# Fitting a minibinder to a helical face of a C40 peptidase

This site on a C40 family peptidase from Campylobacteraceae posed a problem of mixed chemistry. An exposed tryptophan and its nonpolar neighbors lay among acidic and basic side chains, so a binder had to cover greasy surface without stranding charges away from water. All structures and binding outcomes here were predicted by computation, not measured.

Target sequence: MYKFKIVLCSLAFSLFMAGCAEKNNALTIGDASISDELAFKLNPETWALLSSIDRKTGKRIGGDCSGFITVLNDRNDNIYFDSSELMEHMSGGGKSAGIYRLYAANNAISTENPRPGDLIFFYNTTSRTKNSKKKQITHIGVVRDVYKDGRVGFIHNTRGRNQLDYMNLKKNNTHRAGTKIENSYIVSCARGDSSCLSANRFAGFGKIAWKL

Starting design: MDIADEMIEAFIEKGQPDALLAFFRELKRRGASKEELQKYYEKMSELIRKGGFNEEILKELKEEIK

Co-folded model of the target and the binder:
Amino acid sequence: MYKFKIVLCSLAFSLFMAGCAEKNNALTIGDASISDELAFKLNPETWALLSSIDRKTGKRIGGDCSGFITVLNDRNDNIYFDSSELMEHMSGGGKSAGIYRLYAANNAISTENPRPGDLIFFYNTTSRTKNSKKKQITHIGVVRDVYKDGRVGFIHNTRGRNQLDYMNLKKNNTHRAGTKIENSYIVSCARGDSSCLSANRFAGFGKIAWKL
Amino acid sequence: MDIADEMIEAFIEKGQPDALLAFFRELKRRGASKEELQKYYEKMSELIRKGGFNEEILKELKEEIK
């Protein structure tokens, strides 16, 4: 019984990847993510994390950007970090910078191939830092949606609320194309200042896969 | 049975019924009809109740069909 169930689960994941042709055809209409097959490759723990993110979106949970990540971590079996791992990297700056250093130390920072559940980092997103020539990690969120056009939807705590915002590295100077947001503002700037768009303060993805 | 059915069963067997919310929403994004979502919901309901899991997630799943 146990061995059969384990084999079925493994086969289901394999079959899900191999057998997605008809579902992918139905699901590729419109703004489907470029990683439709990758979304179905996520393990059960990552799917549960995405549910946790979805339940907290729009809510005032976590207090600030790194506090939201901490709540997700604590509620999902330390999926992002153990406390002892993180403490070794809390040498200065905020907790977002500490998490970034942890991921960098494990070769888990990447500028490409985001997946739902990955961390997303930004630099110079505070009024104190926004005009600095020194890049400082000041903000963190989680990747939620990945689109075929390169647009990434991410959830982050800003001013105490968890909200969906967007980044598109391929269209870094564009805030909005019609009704579609390509890049949200990640810090307050003068109207039309593209330097405050998310793509222009992006510091990397933290690849959750190194922990799984 | 189809791949979505197999995934639903795997989540329950691994004790991860919370995975169902994000997965159900992904099926919607991929174009599952209301009839298909209702079918999956009925399977999820059966497995959650038989497994003795907290049934509050069923309210969340049902709202996704509306």
């Amino acid at each position: 019984m146990y061995k059969f169930k384990i084999v079925l689960c493994s086969l289901a994941f394999s079959l899900f990847m191999a057998g997605c042709a008809e579902k992918n055809n139905a699901l590729t209409i419109g703004d489907a993510s470029i990683s439709d097959e990758l979304a179905f490759k996520l393990n059960p723990e990552t799917w549960a994390l995405l549910s946790s993110i979805d339940r907290k979106t729009g809510k005032r949970i976590g207090g600030d950007c790194s506090g939201f990540i901490t709540v997700l971590n604590d509620r999902n079996d330390n999926i992002y970090f153990d406390s002892s791992e993180l403490m070794e990297h809390m040498s200065g700056g905020g907790k977002s910078a500490g998490i970034y250093r942890l991921y960098a130390a494990n070769n888990a920072i990447s500028t490409e191939n985001p997946r739902p559940g990955d961390l997303i980092f930004f630099y110079n997103t505070t009024s104190r830092t926004k005009n600095s020539k020194k890049k400082q990690i000041t903000h963190i969120g989680v990747v939620r949606d990945v689109y075929k056009d390169g647009r990434v939807g991410f959830i982050h705590n800003t001013r105490g609320r968890n909200q969906l915002d967007y980044m598109n590295l391929k269209k870094n100077n564009t805030h909005r194309a019609g009704t579609k947001i390509e890049n949200s503002y990640i810090v307050s700037c003068a109207r039309g200042d593209s330097s405050c768009l998310s793509a222009n303060r992006f510091a990397g993805f933290g690849k959750i896969a190194w922990k799984l | 049975m189809d791949i979505a059915d197999e995934m639903i069963e795997a989540f329950i067997e691994k004790g991860q019924p919370d995975a169902l919310l994000a997965f159900f929403r992904e099926l919607k994004r991929r174009g599952a009809s209301k009839e298909e979502l209702q079918k999956y919901y009925e399977k999820m309901s059966e497995l959650i109740r038989k497994g003795g899991f907290n049934e509050e997630i069923l309210k969340e799943l049902k709202e996704e069909i509306k």

The 66-residue helical binder began with F11, A19, A22, F23 and E26 gathered around target W47. Its D18 and E60 formed salt bridges with target R55, and its R25 with target D54. Each round applied several swaps to the working design, the best so far. Swaps always refer to the binder.

## Round 1: E6K, F11L, E13Y

E6K, F11L and E13Y were strongly disfavored by the calculation, and no reliable pose emerged. Of these first-helix residues, only F11 had held steady contacts, against target P44 and W47. Leucine may have fitted there poorly, but removing two acidic groups could also have mattered.

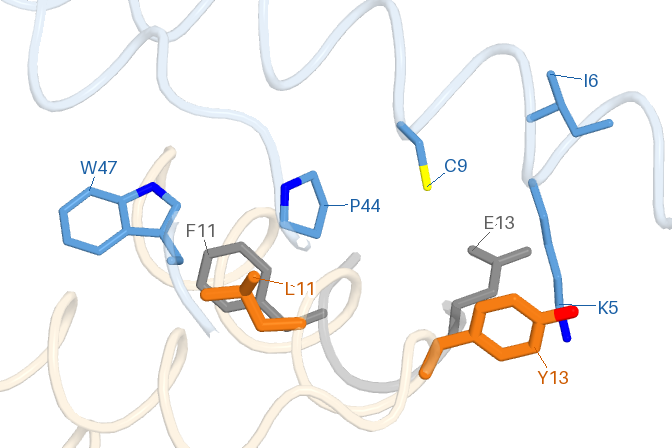
F11L and E13Y overlaid on the earlier pose near target P44 and W47, with old side chains gray, new ones orange and target residues blue. Each close-up shows one of several predicted models, with close polar atoms joined by dashes; only those that persist from model to model count as bonds in the text.

## Round 2: E6M, E13M, L27V

With E6M, E13M and L27V, predicted affinity was far lower. The binding mode became uncertain, although neither glutamate had engaged the target steadily and binder L27 had only grazed target L27. The contacts offered little explanation, and the starting design stayed.

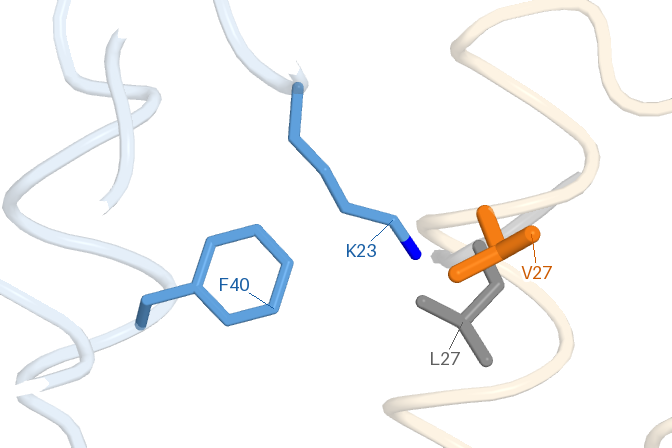
L27V overlaid on the earlier pose, with target K23 and F40.

## Round 3: A10K, A19G

The calculation favored A10K with A19G, and this became the working design. Position 10, previously uninvolved, now laid a lysine against target P44. A19 had packed against target W47 and A48, whereas glycine only brushed them and S51. The binder shifted, bringing M7 onto target F40, Q16 onto target E45 and E26 into a hydrogen bond with target S33. Lysine's long chain may have added coverage, or losing a methyl may have let the helices resettle.

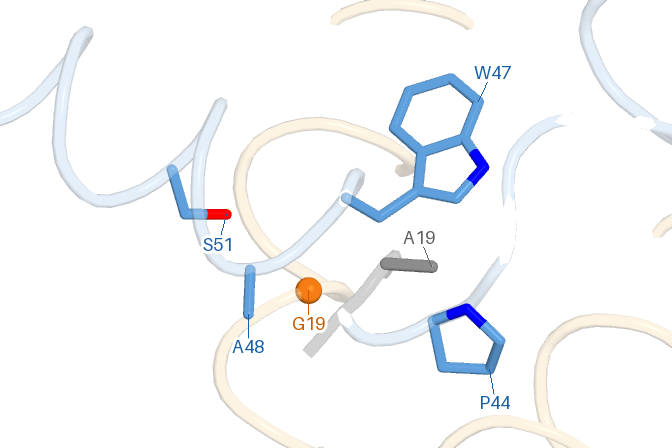
A19G beside target P44, W47, A48 and S51.

## Round 4: I3K, Q16Y, R25I

I3K, Q16Y and R25I left predicted affinity essentially unchanged and were not kept. Position 3 still met target F40, and loop position 16 still met target P44 and E45. Isoleucine at 25 gave up the salt bridge to target D54, while a shift in pose brought F23 onto target F40. Gains and losses may have cancelled.

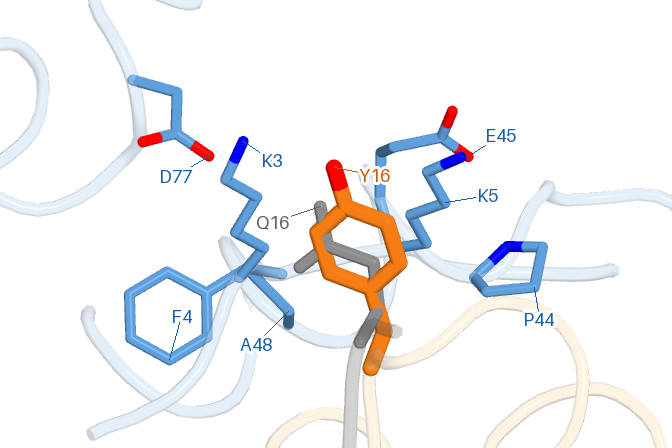
Q16Y with target P44, E45, A48 and D77.

## Round 5: F11I, E64Q

The variant carrying F11I and E64Q was expected to be a stronger binder and became the working design. Isoleucine kept phenylalanine's contacts with target P44 and W47, so an aromatic ring seemed dispensable there. Position 64 remained outside the interface.

As the pose adjusted, K14 gained a salt bridge to target E45, and Q16 traded target P44 for A48. L21 lost its contact with target S51, and E26 its hydrogen bond to target S33. The smaller side chain at 11 may have allowed better seating, though it was not tested alone.

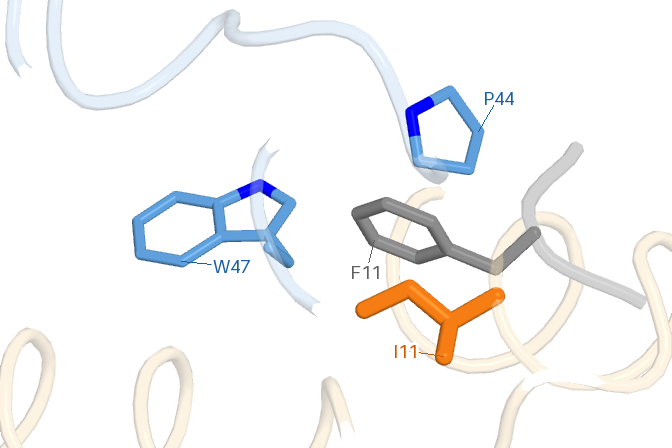
F11I against target P44 and W47.

## Round 6: I3V, E60K

Predicted affinity fell sharply with I3V and E60K, and the complex could not be modelled with confidence. Valine shortened a side chain that had rested on target F40. Lysine put a positive charge where E60 had paired with target R55, plausibly turning attraction into repulsion.

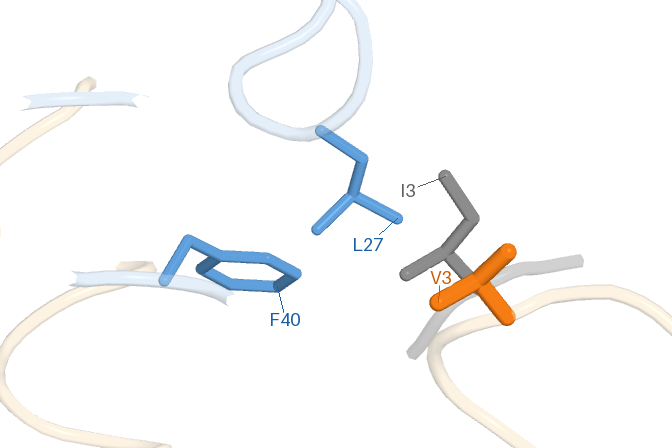
I3V overlaid on the earlier pose, with target L27 and F40.

## Round 7: A4D, F23H, A32V

A4D, F23H and A32V were heavily disfavored by the calculation, leaving no dependable pose. A4 had contacted target L27, and F23 had bridged target F40 and W47; loop residue A32 had no steady partner. Two nonpolar contact residues thus became polar, which probably made them costlier to bury.

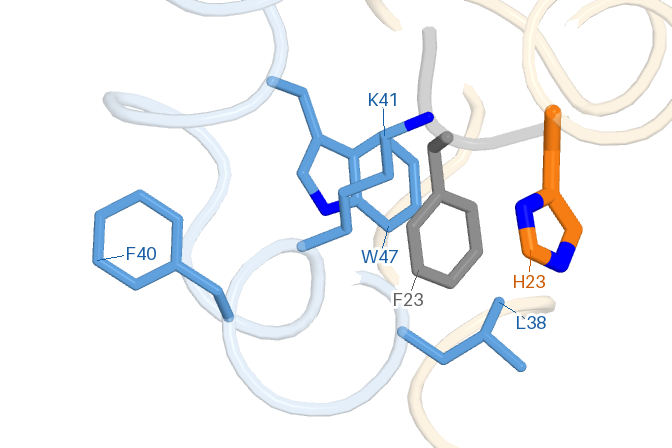
F23H near target F40, K41 and W47.

## Round 8: Q16R, G19L, R30W

Combining Q16R, G19L and R30W gave what was expected to be a much weaker binder, with its placement unresolved. Q16 had lain against target E45 and A48, and R30 had skimmed target I29, D36 and E37. G19 had sat beside target W47, A48 and S51, where leucine may have lacked room, though the other enlargements remained suspects.

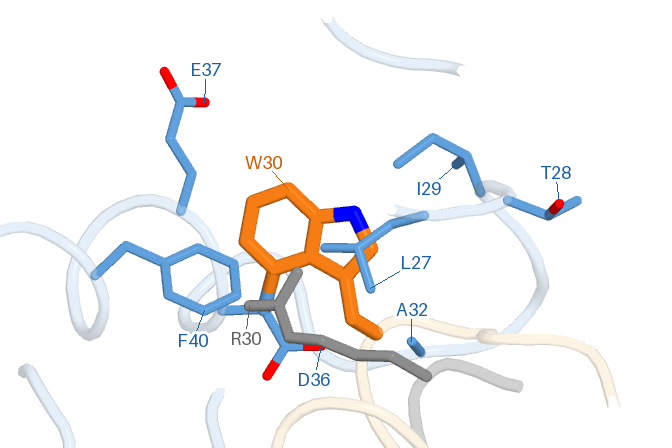
R30W near target I29, D36, E37 and F40.

## Round 9: R30F, Y40V

The calculation strongly disfavored R30F with Y40V and found no convincing pose. Both original residues had made only glancing contacts, Y40 with target L27. A rigid ring might have fitted badly at 30, or valine might have destabilized the third helix; the contacts did not settle it.

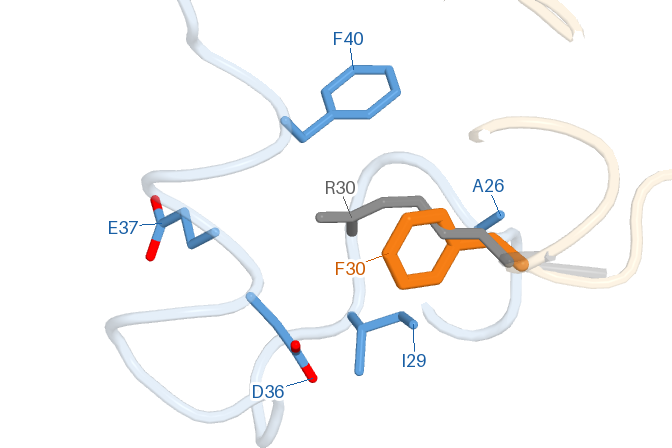
R30F overlaid on the earlier pose, with target I29, D36, E37 and F40.

## Round 10: I3M, F23Y, R25Y

For I3M, F23Y and R25Y, predicted affinity was much lower and the pose unreliable. I3 and F23 had both covered target F40. Like histidine earlier, tyrosine at 23 brought a polar group to the nonpolar contact with target W47, perhaps at a cost. Replacing R25 removed a like charge near target R144 but also sacrificed the bridge to target D54.

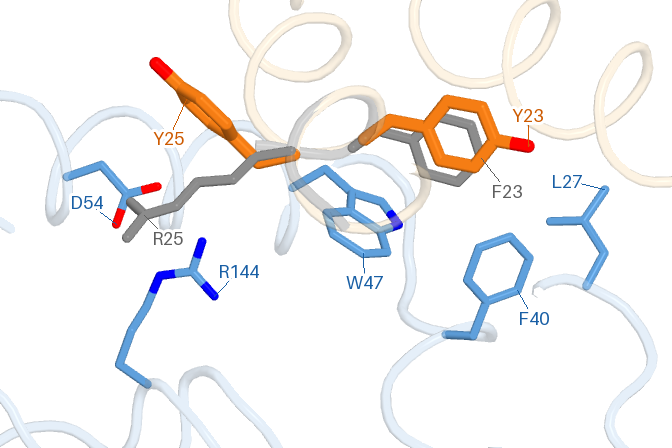
F23Y and R25Y overlaid on the earlier pose, with target F40, W47, D54 and R144.

## Round 11: K14R, E26K, L27I

K14R, E26K and L27I were expected to make a far weaker binder, and no clear binding mode survived. Arginine preserved the charge that K14 had offered target E45, but lysine reversed that of E26, which had lain against target W47. Binder L27 had packed against target L27 and F40. Isoleucine, like valine before it, branches near the backbone and may have suited this helical position less well.

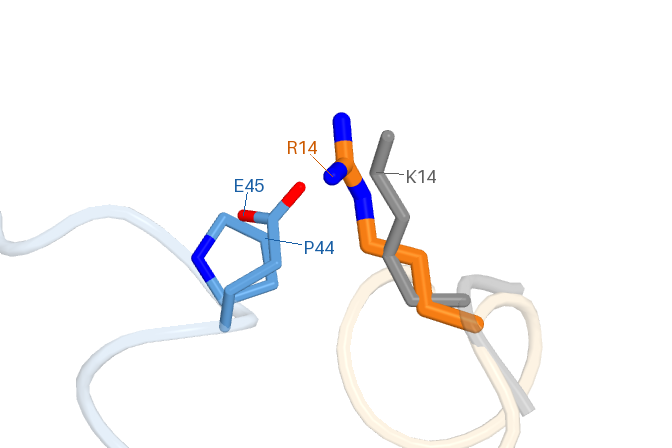
K14R overlaid on the earlier pose, with target P44 and E45.

## Round 12: K14H, A22Q, R29N

A large drop in predicted affinity followed K14H, A22Q and R29N, with no trustworthy pose. Histidine, being mostly neutral, was unlikely to maintain the bridge to target E45. A22 had nestled against target W47, L50 and S51, its backbone hydrogen-bonded to that serine, so glutamine probably crowded the spot. R29 had lacked a steady contact.

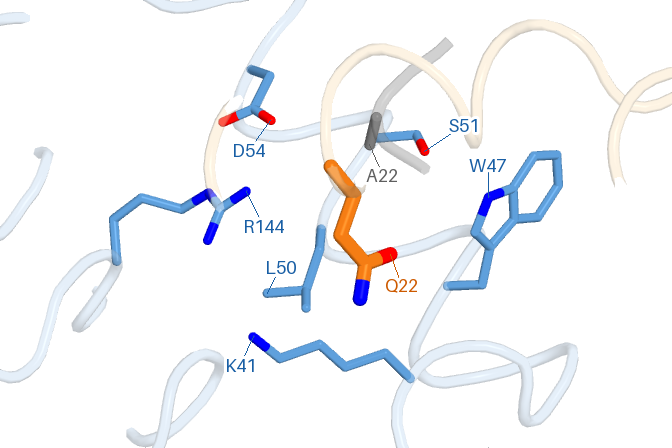
A22Q among target W47, L50, S51 and D54.

## Round 13: A4Y, L27M, R29Y

A4Y, L27M and R29Y were strongly disfavored by the calculation. The binder moved, and none of the new side chains engaged the target steadily. Position 4 lost target L27, position 27 lost target L27 and F40, and Q16 left target E45. The added bulk bought no contacts and may have displaced existing ones.

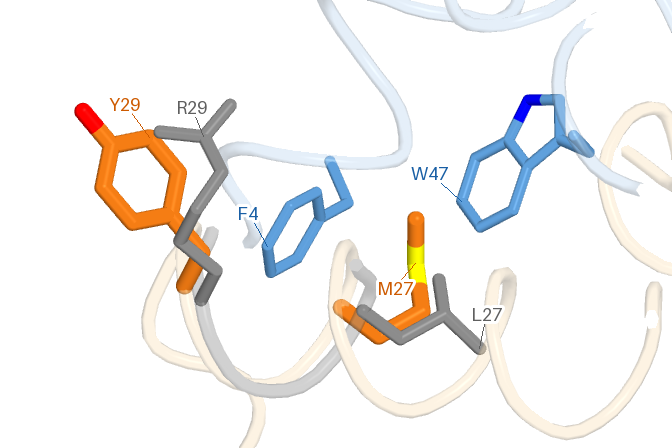
R29Y and L27M with target F4 and W47, the old binder overlaid on the new pose.

## Round 14: A22L, R30K

Predicted affinity was far lower with A22L and R30K, and the pose was ill defined. Lysine kept the charge at a lightly engaged position, while leucine enlarged the alanine facing target W47, L50 and S51. Polar and nonpolar replacements at 22 had now both accompanied large losses, suggesting a limit on size.

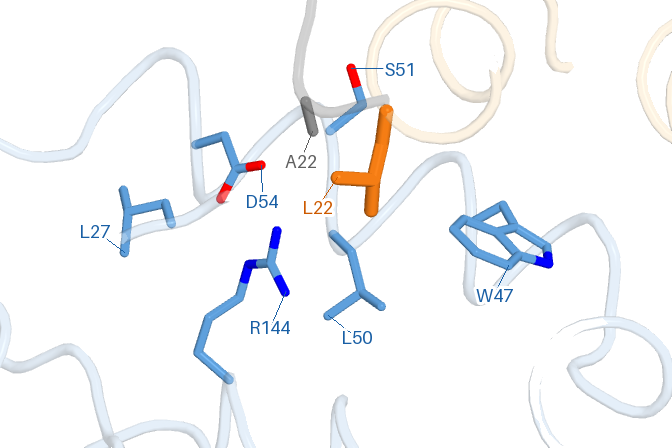
A22L among target W47, L50, S51 and D54.

## Round 15: I3K, Q16Y, R30M

I3K, Q16Y and R30M gave higher predicted affinity and were adopted. In a shifted pose, K3 maintained the contact with target F40, presumably through its methylenes. Y16 kept target E45 and A48, reached P44 and formed a hydrogen bond to target D77.

Where arginine had barely engaged, M30 settled against target D36, A39 and F40. Being flexible and uncharged, it may have fitted where tryptophan, phenylalanine and lysine did not. I3K and Q16Y had also appeared in round 4, but with R25I and on an earlier design, so methionine could not take sole credit.

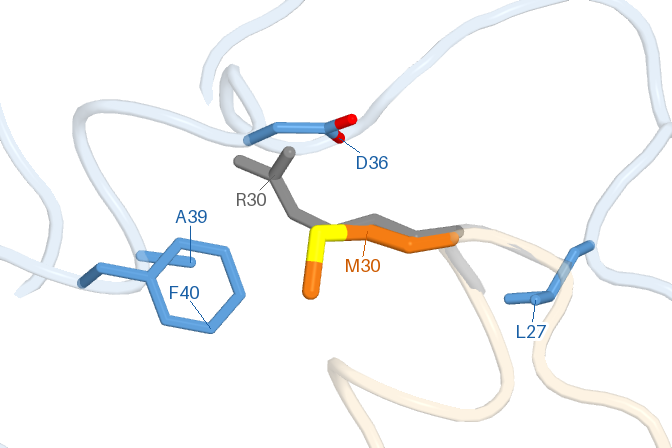
R30M with target L27, D36, A39 and F40, the old binder overlaid on the new pose.

## What this target wants from a binder

The round 15 design was the best overall, with a confidently modelled interface and far higher predicted affinity than the start. It carried I3K, A10K, F11I, Q16Y, A19G, R30M and E64Q.

Final design: MDKADEMIEKIIEKGYPDGLLAFFRELKRMGASKEELQKYYEKMSELIRKGGFNEEILKELKEQIK

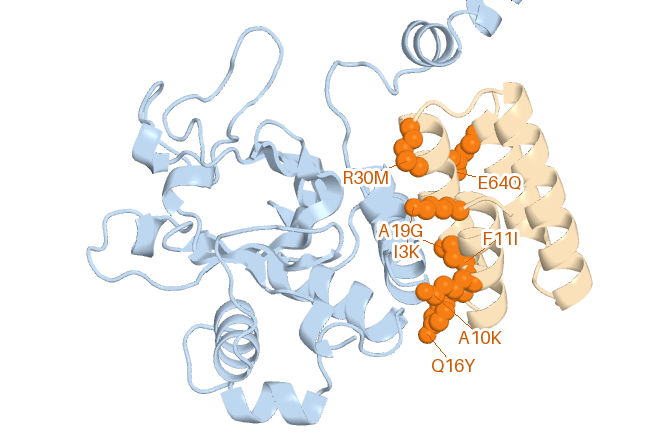
The final complex, with the target pale blue, the binder pale orange and side chains differing from the start as orange spheres.

The predictions favored largely nonpolar cover over target F40 and W47, supplied by binder M7, I11, F23, L27 and M30. Lysine chains served at the margins, with K3 on target F40 and K10 and K14 on target P44. Binder positions 19 and 22 appeared to need small residues where the helices met, while tyrosine in the loop at 16 combined packing with a hydrogen bond.

Around that center, the favored design matched charges: D18 and E60 with target R55, R25 with target D54, and R29 with target D145, although both binder arginines also lay near target R144. Binder E26 hydrogen-bonded to target S33.

The predictions argued against bulk at 19 or 22, polar rings at 23, replacing leucine at 27, aromatic rings at 30, and charge reversal at 26 or 60. Because swaps always came in groups, each of these preferences remained an inference.